User: A serine in my target, a DNA endonuclease from an unclassified Caudoviricetes virus, lies against both an arginine and a phenylalanine of my 64-residue minibinder.

Target: MSEVLWKAVEGYEGLYEVSSDGRVRSLNYGGVKGKVRELSPWSNKGYPRVRLWKDKKPAKKLVHRLVAQAFIKNPKNLPEVNHIDENPSNCHLSNLEWCSRKYNNSYGTGNERRSKKLMNGKLSKPVVAMDPHSGKVIYSFESLREAGRSGFDPPNISSCCRGKLRTHGGFIWKYLNT

Starting binder: MISFDEFIVRLRNSDDPLKREVARMIRRYIFRGISKAALLEIAEYFSPEFRELLEEGFALLERQ

Backbone model:
Amino acid sequence: MSEVLWKAVEGYEGLYEVSSDGRVRSLNYGGVKGKVRELSPWSNKGYPRVRLWKDKKPAKKLVHRLVAQAFIKNPKNLPEVNHIDENPSNCHLSNLEWCSRKYNNSYGTGNERRSKKLMNGKLSKPVVAMDPHSGKVIYSFESLREAGRSGFDPPNISSCCRGKLRTHGGFIWKYLNT
Amino acid sequence: MISFDEFIVRLRNSDDPLKREVARMIRRYIFRGISKAALLEIAEYFSPEFRELLEEGFALLERQ
Repeated sequence: MSEVLWKAVEGYEGLYEVSSDGRVRSLNYGGVKGKVRELSPWSNKGYPRVRLWKDKKPAKKLVHRLVAQAFIKNPKNLPEVNHIDENPSNCHLSNLEWCSRKYNNSYGTGNERRSKKLMNGKLSKPVVAMDPHSGKVIYSFESLREAGRSGFDPPNISSCCRGKLRTHGGFIWKYLNT
Repeated sequence: MISFDEFIVRLRNSDDPLKREVARMIRRYIFRGISKAALLEIAEYFSPEFRELLEEGFALLERQ
């Protein structure tokens, strides 16, 4: 039995709520207090949107941002919300992550197509960096590209994961396999 | 017993970085095709609590 969470839309307390799976509902639909009704989002470039009213002023809101704002803390005040499965219509909280604009623009498989995949998706696999002395995981990255943005060398990481190089950057590296 | 959505929200918003990492691993299972076996294997390099939370997340997912 699946149970979704509902929370107030930030700035619209008592007026609208958003669910953990990306539904938005009015608590006073049509101006009728207590009349609860789920809104029908429309898509612009694949991103679901709703129009919310407060003080007789409309505002267009991106559903995935409403979900992230309600359910996921953002202490670094990151400006964007990424869809992990690259499907803008999937607004479930578990699919969403606060991120920088740069990270969001370079996320996904598009750049890999331009870069030519050499190892059947292994460049896109998550990797972990482990301290060779303690054996504990120190870093976890979503991809070789993300590790590269953190200052490591993706080809050397790949060589470590494949057993061709013992360490890189002081760490043992492993892919997370499917 | 709490729902998967409440469980994952609690982990993602935890002050404990290990709990936030458990949430990341569960999402890799869901969205990145990473196997339960691979995640349980790597959990040995974290802590027993990490493994227990990961297994709880998997169990909650199966009940959905």

Model: That is target S94, beside binder R27 and F31. All structures and binding outcomes here are computed, not measured.

User: Would ordering F to L at position 46 give me a better predicted binder? F46, in the third helix, touches target V137.

Model: No, a worse one. L46 touches target V137 and K136, while binder I8 loses target L93. The contacts don't clearly explain the drop.

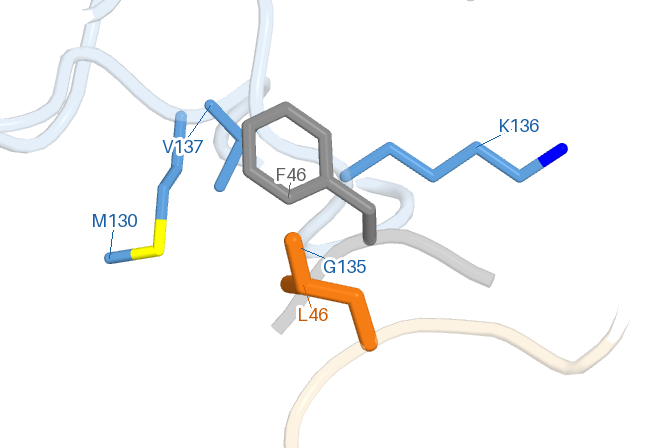
F to L at position 46 near target K136 and V137, with the old side chain gray, the new orange and the target blue. These views use one predicted model apiece and draw its polar contacts as dashes; only those that persist from model to model count as bonds in the text.

User: Take D to K at position 5, R to L at 28, F to V at 31 and A to V at 38. D5 hydrogen-bonds to target S20 and H92, R28 pairs with target E142, F31 covers target I84, D85, S94 and N95, and A38 touches target N177. Is this mutant predicted stronger or weaker?

Model: Far weaker, with no reliable placement. Lost polar bonds and a smaller side chain at 31 could each contribute.

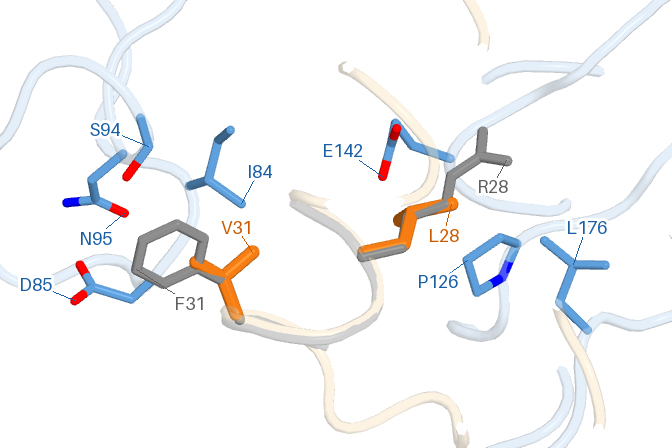
F to V at 31 and R to L at 28 near target I84, S94 and E142.

User: Could R to Q at position 12 with D to N at 16 boost predicted binding? R12 touches target I72 and bonds to the backbone of L93 and L96; D16 has no steady partner.

Model: No, it likely reduces binding sharply, leaving the pose uncertain. Losing R12's bonds may matter, but the substitutions can't be separated.

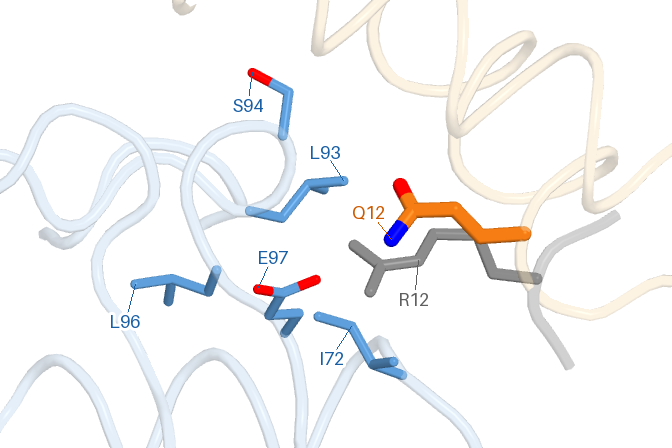
R to Q at 12 near target I72, L93 and L96.

User: How does F to Y at position 31, on that target I84, D85, S94 and N95 patch, compare in predicted affinity?

Model: It outperforms the start and becomes the working design. Y31 keeps all four partners and adds a hydrogen bond to target S94. Tyrosine probably suits this partly polar patch by combining a ring with a hydroxyl.

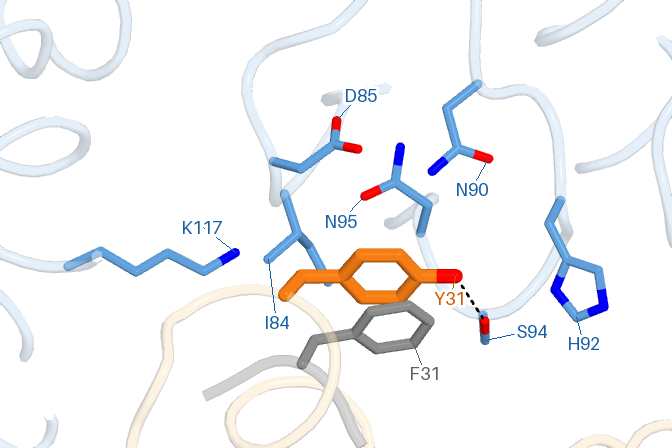
F to Y at 31 near target I84, D85, S94 and N95.

User: Does R to Q at position 24 with I to E at 30 bring stronger predicted binding? R24 pairs with target E146 and bonds to the S140 backbone; I30 grazes target S94.

Model: No, it weakens greatly, and no dependable pose emerges. Both make the second helix more negative, which may suit the target's acidic residues poorly.

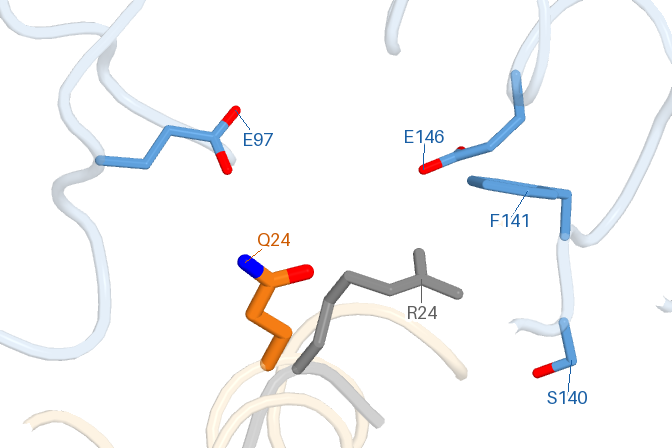
R to Q at 24 near target S140 and E146.

User: Would Y to Q at position 31, R to W at 32, E to Q at 41 and Y to E at 45 be worth ordering? Y31 holds its patch, R32 pairs with target E86, E41 brushes target T178, and Y45 touches target V137 and L176.

Model: No, the predicted binder is much worse and can't be placed confidently. Two rings and a salt bridge go together, so the cause is unresolved.

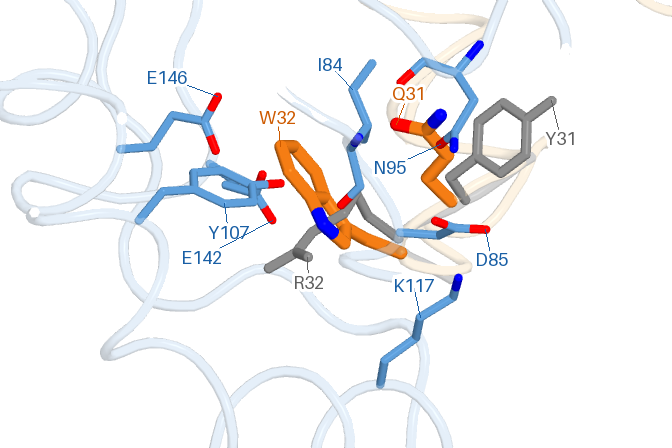
R to W at 32 and Y to Q at 31 near target I84, D85 and N95.

User: Is R to Y at position 27 with R to S at 28 predicted stronger or weaker? R27 touches target I84 and S94 and pairs with E97; R28 pairs with target E146.

Model: Much weaker, again without a trustworthy pose. Removing both salt bridges at once is a plausible reason.

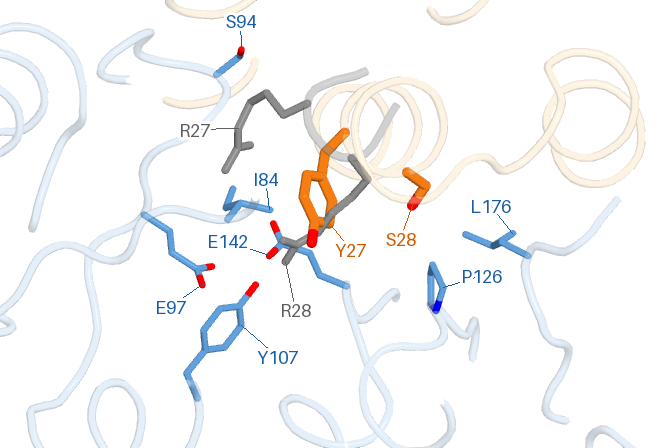
R to Y at 27 and R to S at 28 near target I84, E97 and E142.

User: Could I to F at position 8 with F to I at 46 boost predicted binding? I8 touches target L93, and F46 target V137.

Model: Yes, it likely does, and both carry forward. F8 covers target L93 and S94, I46 keeps target V137, and the pose shifts, pairing binder R12 with target E97. The ring's broader coverage may help, though neither substitution is isolated.

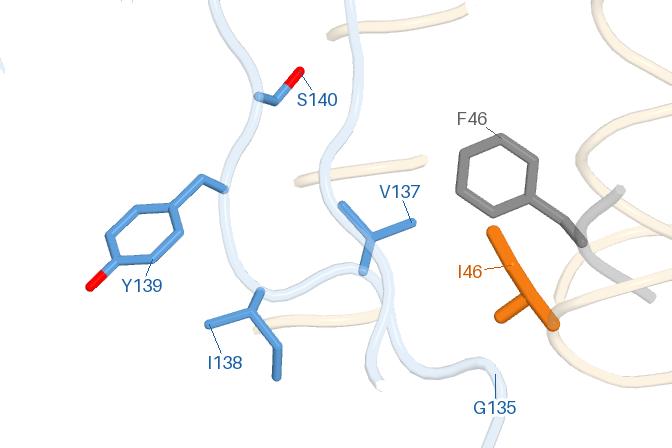
F to I at 46 near target V137 and I138.

User: How does R to S at position 27 with Y to L at 45 compare? R27 still meets target I84, S94 and E97; Y45 now touches target M130 and K174.

Model: It closely matches the working design in predicted affinity and is not kept. In a shifted pose, S27 bonds to the target S94 backbone and L45 skims target L176. R27's salt bridge seems dispensable here.

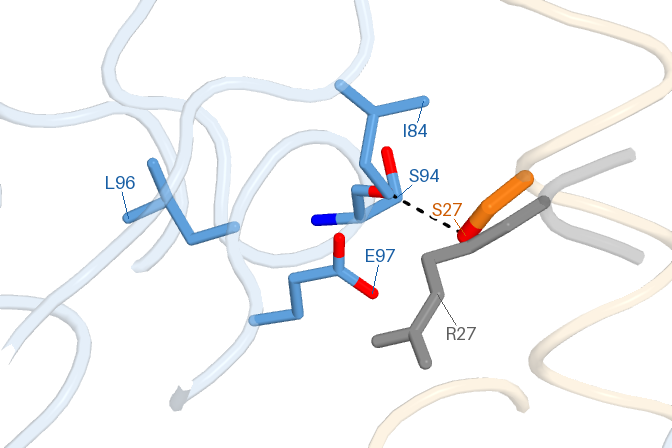
R to S at 27 near target S94 and E97.

User: Does S to P at position 3 strengthen predicted binding? S3 touches target E3 and bonds to its backbone.

Model: No, it matches, so S3 stays. P3 keeps the contact without the bond, which apparently contributes little.

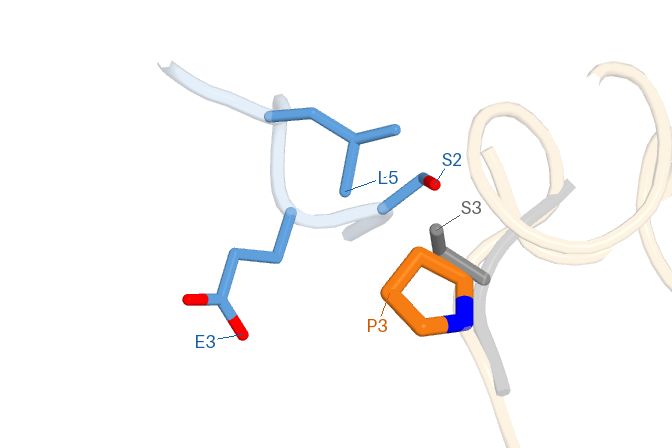
S to P at 3 near target E3.

User: Should I order E to D at position 6, R to F at 28, I to D at 34 and Y to F at 45? E6 touches target L5, R28 binds target S140 and E142, I34 rests on target P126, L176 and N177, and Y45 on target M130 and K174.

Model: No, it is predicted far worse. D6 keeps target L5, but the pose moves and the other three lose steady contact. Putting aspartate against nonpolar target P126 and L176 is one possible cause.

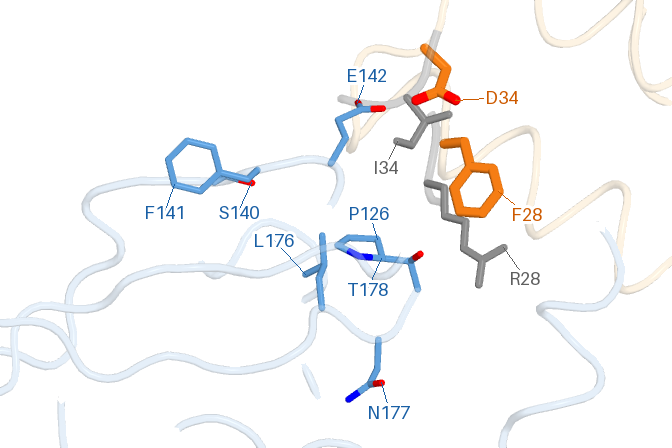
R to F at 28 and I to D at 34 near target P126, E142 and L176.

User: Is K to R at position 19 predicted stronger or weaker? K19 has no steady target contact.

Model: Neither, and it is set aside. R19 also finds no partner, and the charge is unchanged.

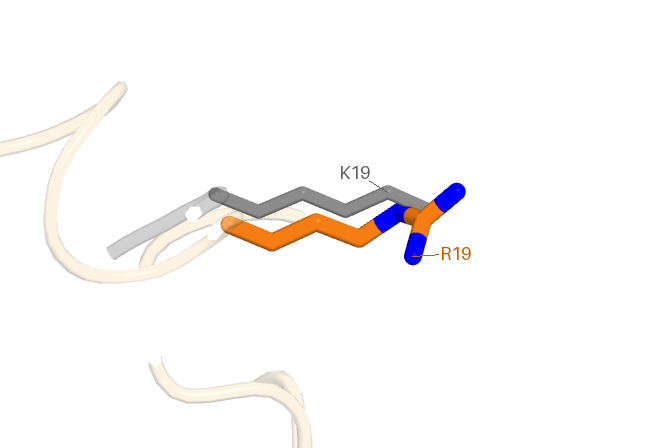
K to R at 19, with no target residue close enough to draw.

User: Could V to L at position 9 with R to Y at 28 boost binding? V9 touches target F71; R28 bonds to target S140, F141 and E142 and touches P126 and L176.

Model: No, predicted binding stays level, so neither is kept. L9 retains target F71, and Y28 lies against target P126, E142 and L176. That packing, plus binder R24 pairing with target E146, may offset the lost bonds.

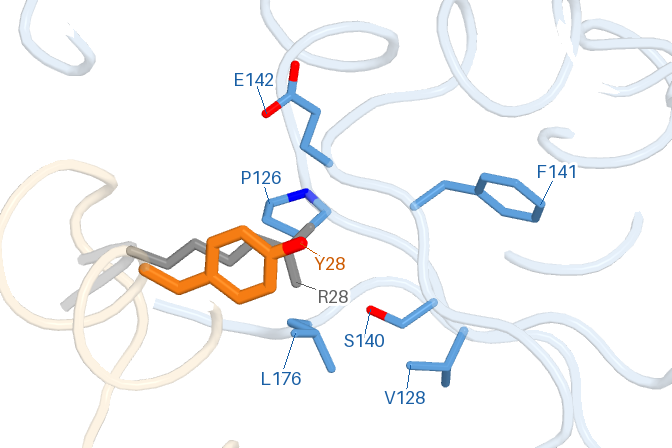
R to Y at 28 near target P126, E142 and L176.

User: How does F to W at position 4 compare? F4 rests on target H92.

Model: Predicted affinity is about equal, so F4 remains. W4 also reaches target S94, but the extra surface seems to add little.

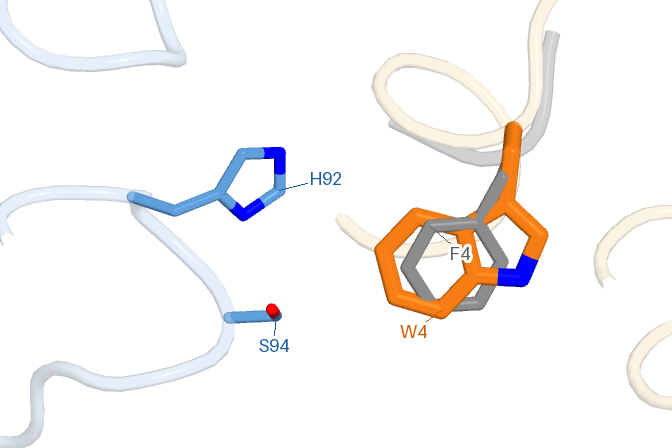
F to W at 4 near target H92 and S94.

User: Does F to L at position 8 with I to N at 42 bring stronger predicted binding? F8 covers target L93 and S94, and I42 target K174 and L176.

Model: No, it weakens. L8 keeps both partners, N42 keeps only target L176, and the pose shifts. Losing the ring or setting a polar amide against leucine could be responsible.

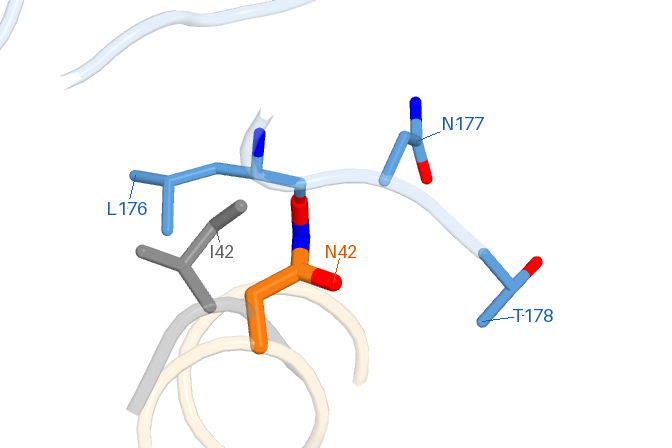
I to N at 42 near target L176 and N177.

User: Would ordering R to V at position 12, K to R at 19, I to R at 30 and R to K at 32 give a better binder? R12 engages target I72, K73 and E97, K19 nothing steadily, I30 grazes target S94, and R32 meets target I84, S124 and E142.

Model: Yes, by prediction, and this becomes the working design. R30 hydrogen-bonds to target S94, K32 touches target I84 and pairs with E86, V12 only brushes target I72, and R19 stays free. The new polar contacts may help, though no single substitution earns the credit. Arginine at 12 is evidently not essential here.

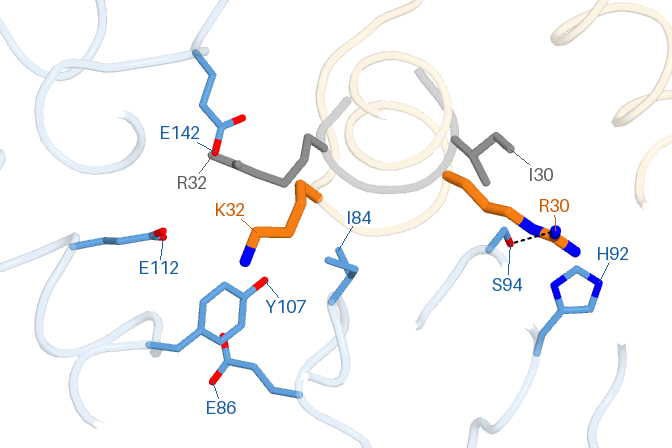
R to K at 32 and I to R at 30 near target I84, E86 and S94.

User: Is R to F at position 27 predicted stronger or weaker? R27 now touches target I84 and bonds to the backbone of S94 and L96.

Model: Far weaker. F27 keeps only target I84, and binder K32 loses target E86. This spot probably wants a backbone hydrogen bond without a bulky ring: serine supplied one, while the tyrosine mutant also fared badly.

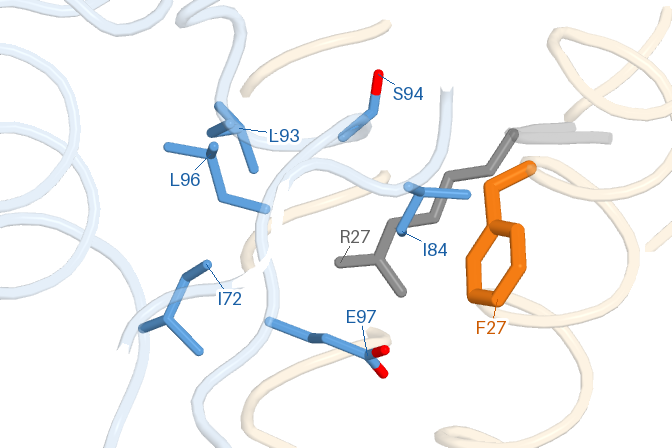
R to F at 27 near target I84, S94 and L96.

User: Could L to R at position 18 boost binding? L18 only skims target K136 and V137.

Model: No, predicted binding stays level, and L18 stays. R18 sits near the like charge of target K136, apparently at little cost.

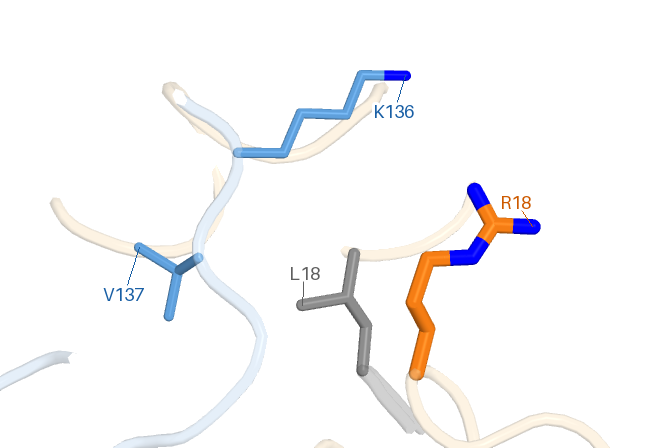
L to R at 18 near target K136 and V137.

User: Which design is best overall, and what does this target want?

Model: The working design, with F8, V12, R19, R30, Y31, K32 and I46, is predicted to bind far better than the start.

Final binder: MISFDEFFVRLVNSDDPLRREVARMIRRYRYKGISKAALLEIAEYISPEFRELLEEGFALLERQ

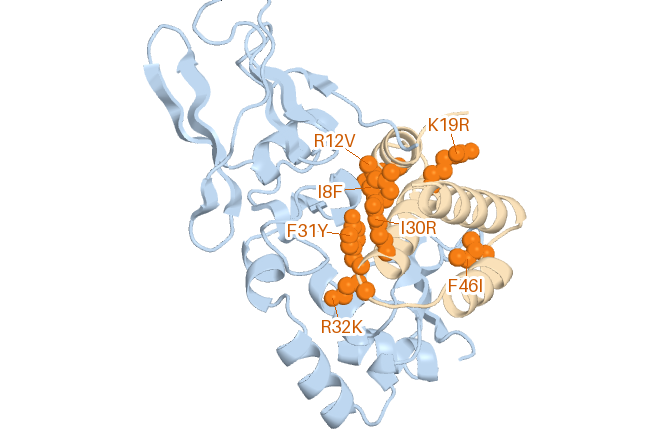
The final complex, target pale blue and binder pale orange, with side chains changed from the start as orange spheres.

The predictions favor surrounding target L93 and S94. The clearest gain is tyrosine at binder position 31, which both packs and hydrogen-bonds. Position 27 suits a donor to the target backbone, such as arginine. F8 over target L93, R30 at target S94 and K32 at target E86 look useful, though each arrived with other substitutions.

Elsewhere, they favor keeping binder D5 at target S20 and H92, arginine or possibly tyrosine at 28 near target E142, and nonpolar side chains at 42 and 46 against target L176 and V137. They disfavor phenylalanine at 27 and leucine at 46 and, less certainly, acids at 30, 34 or 45 and removing several of the second helix's positive charges together.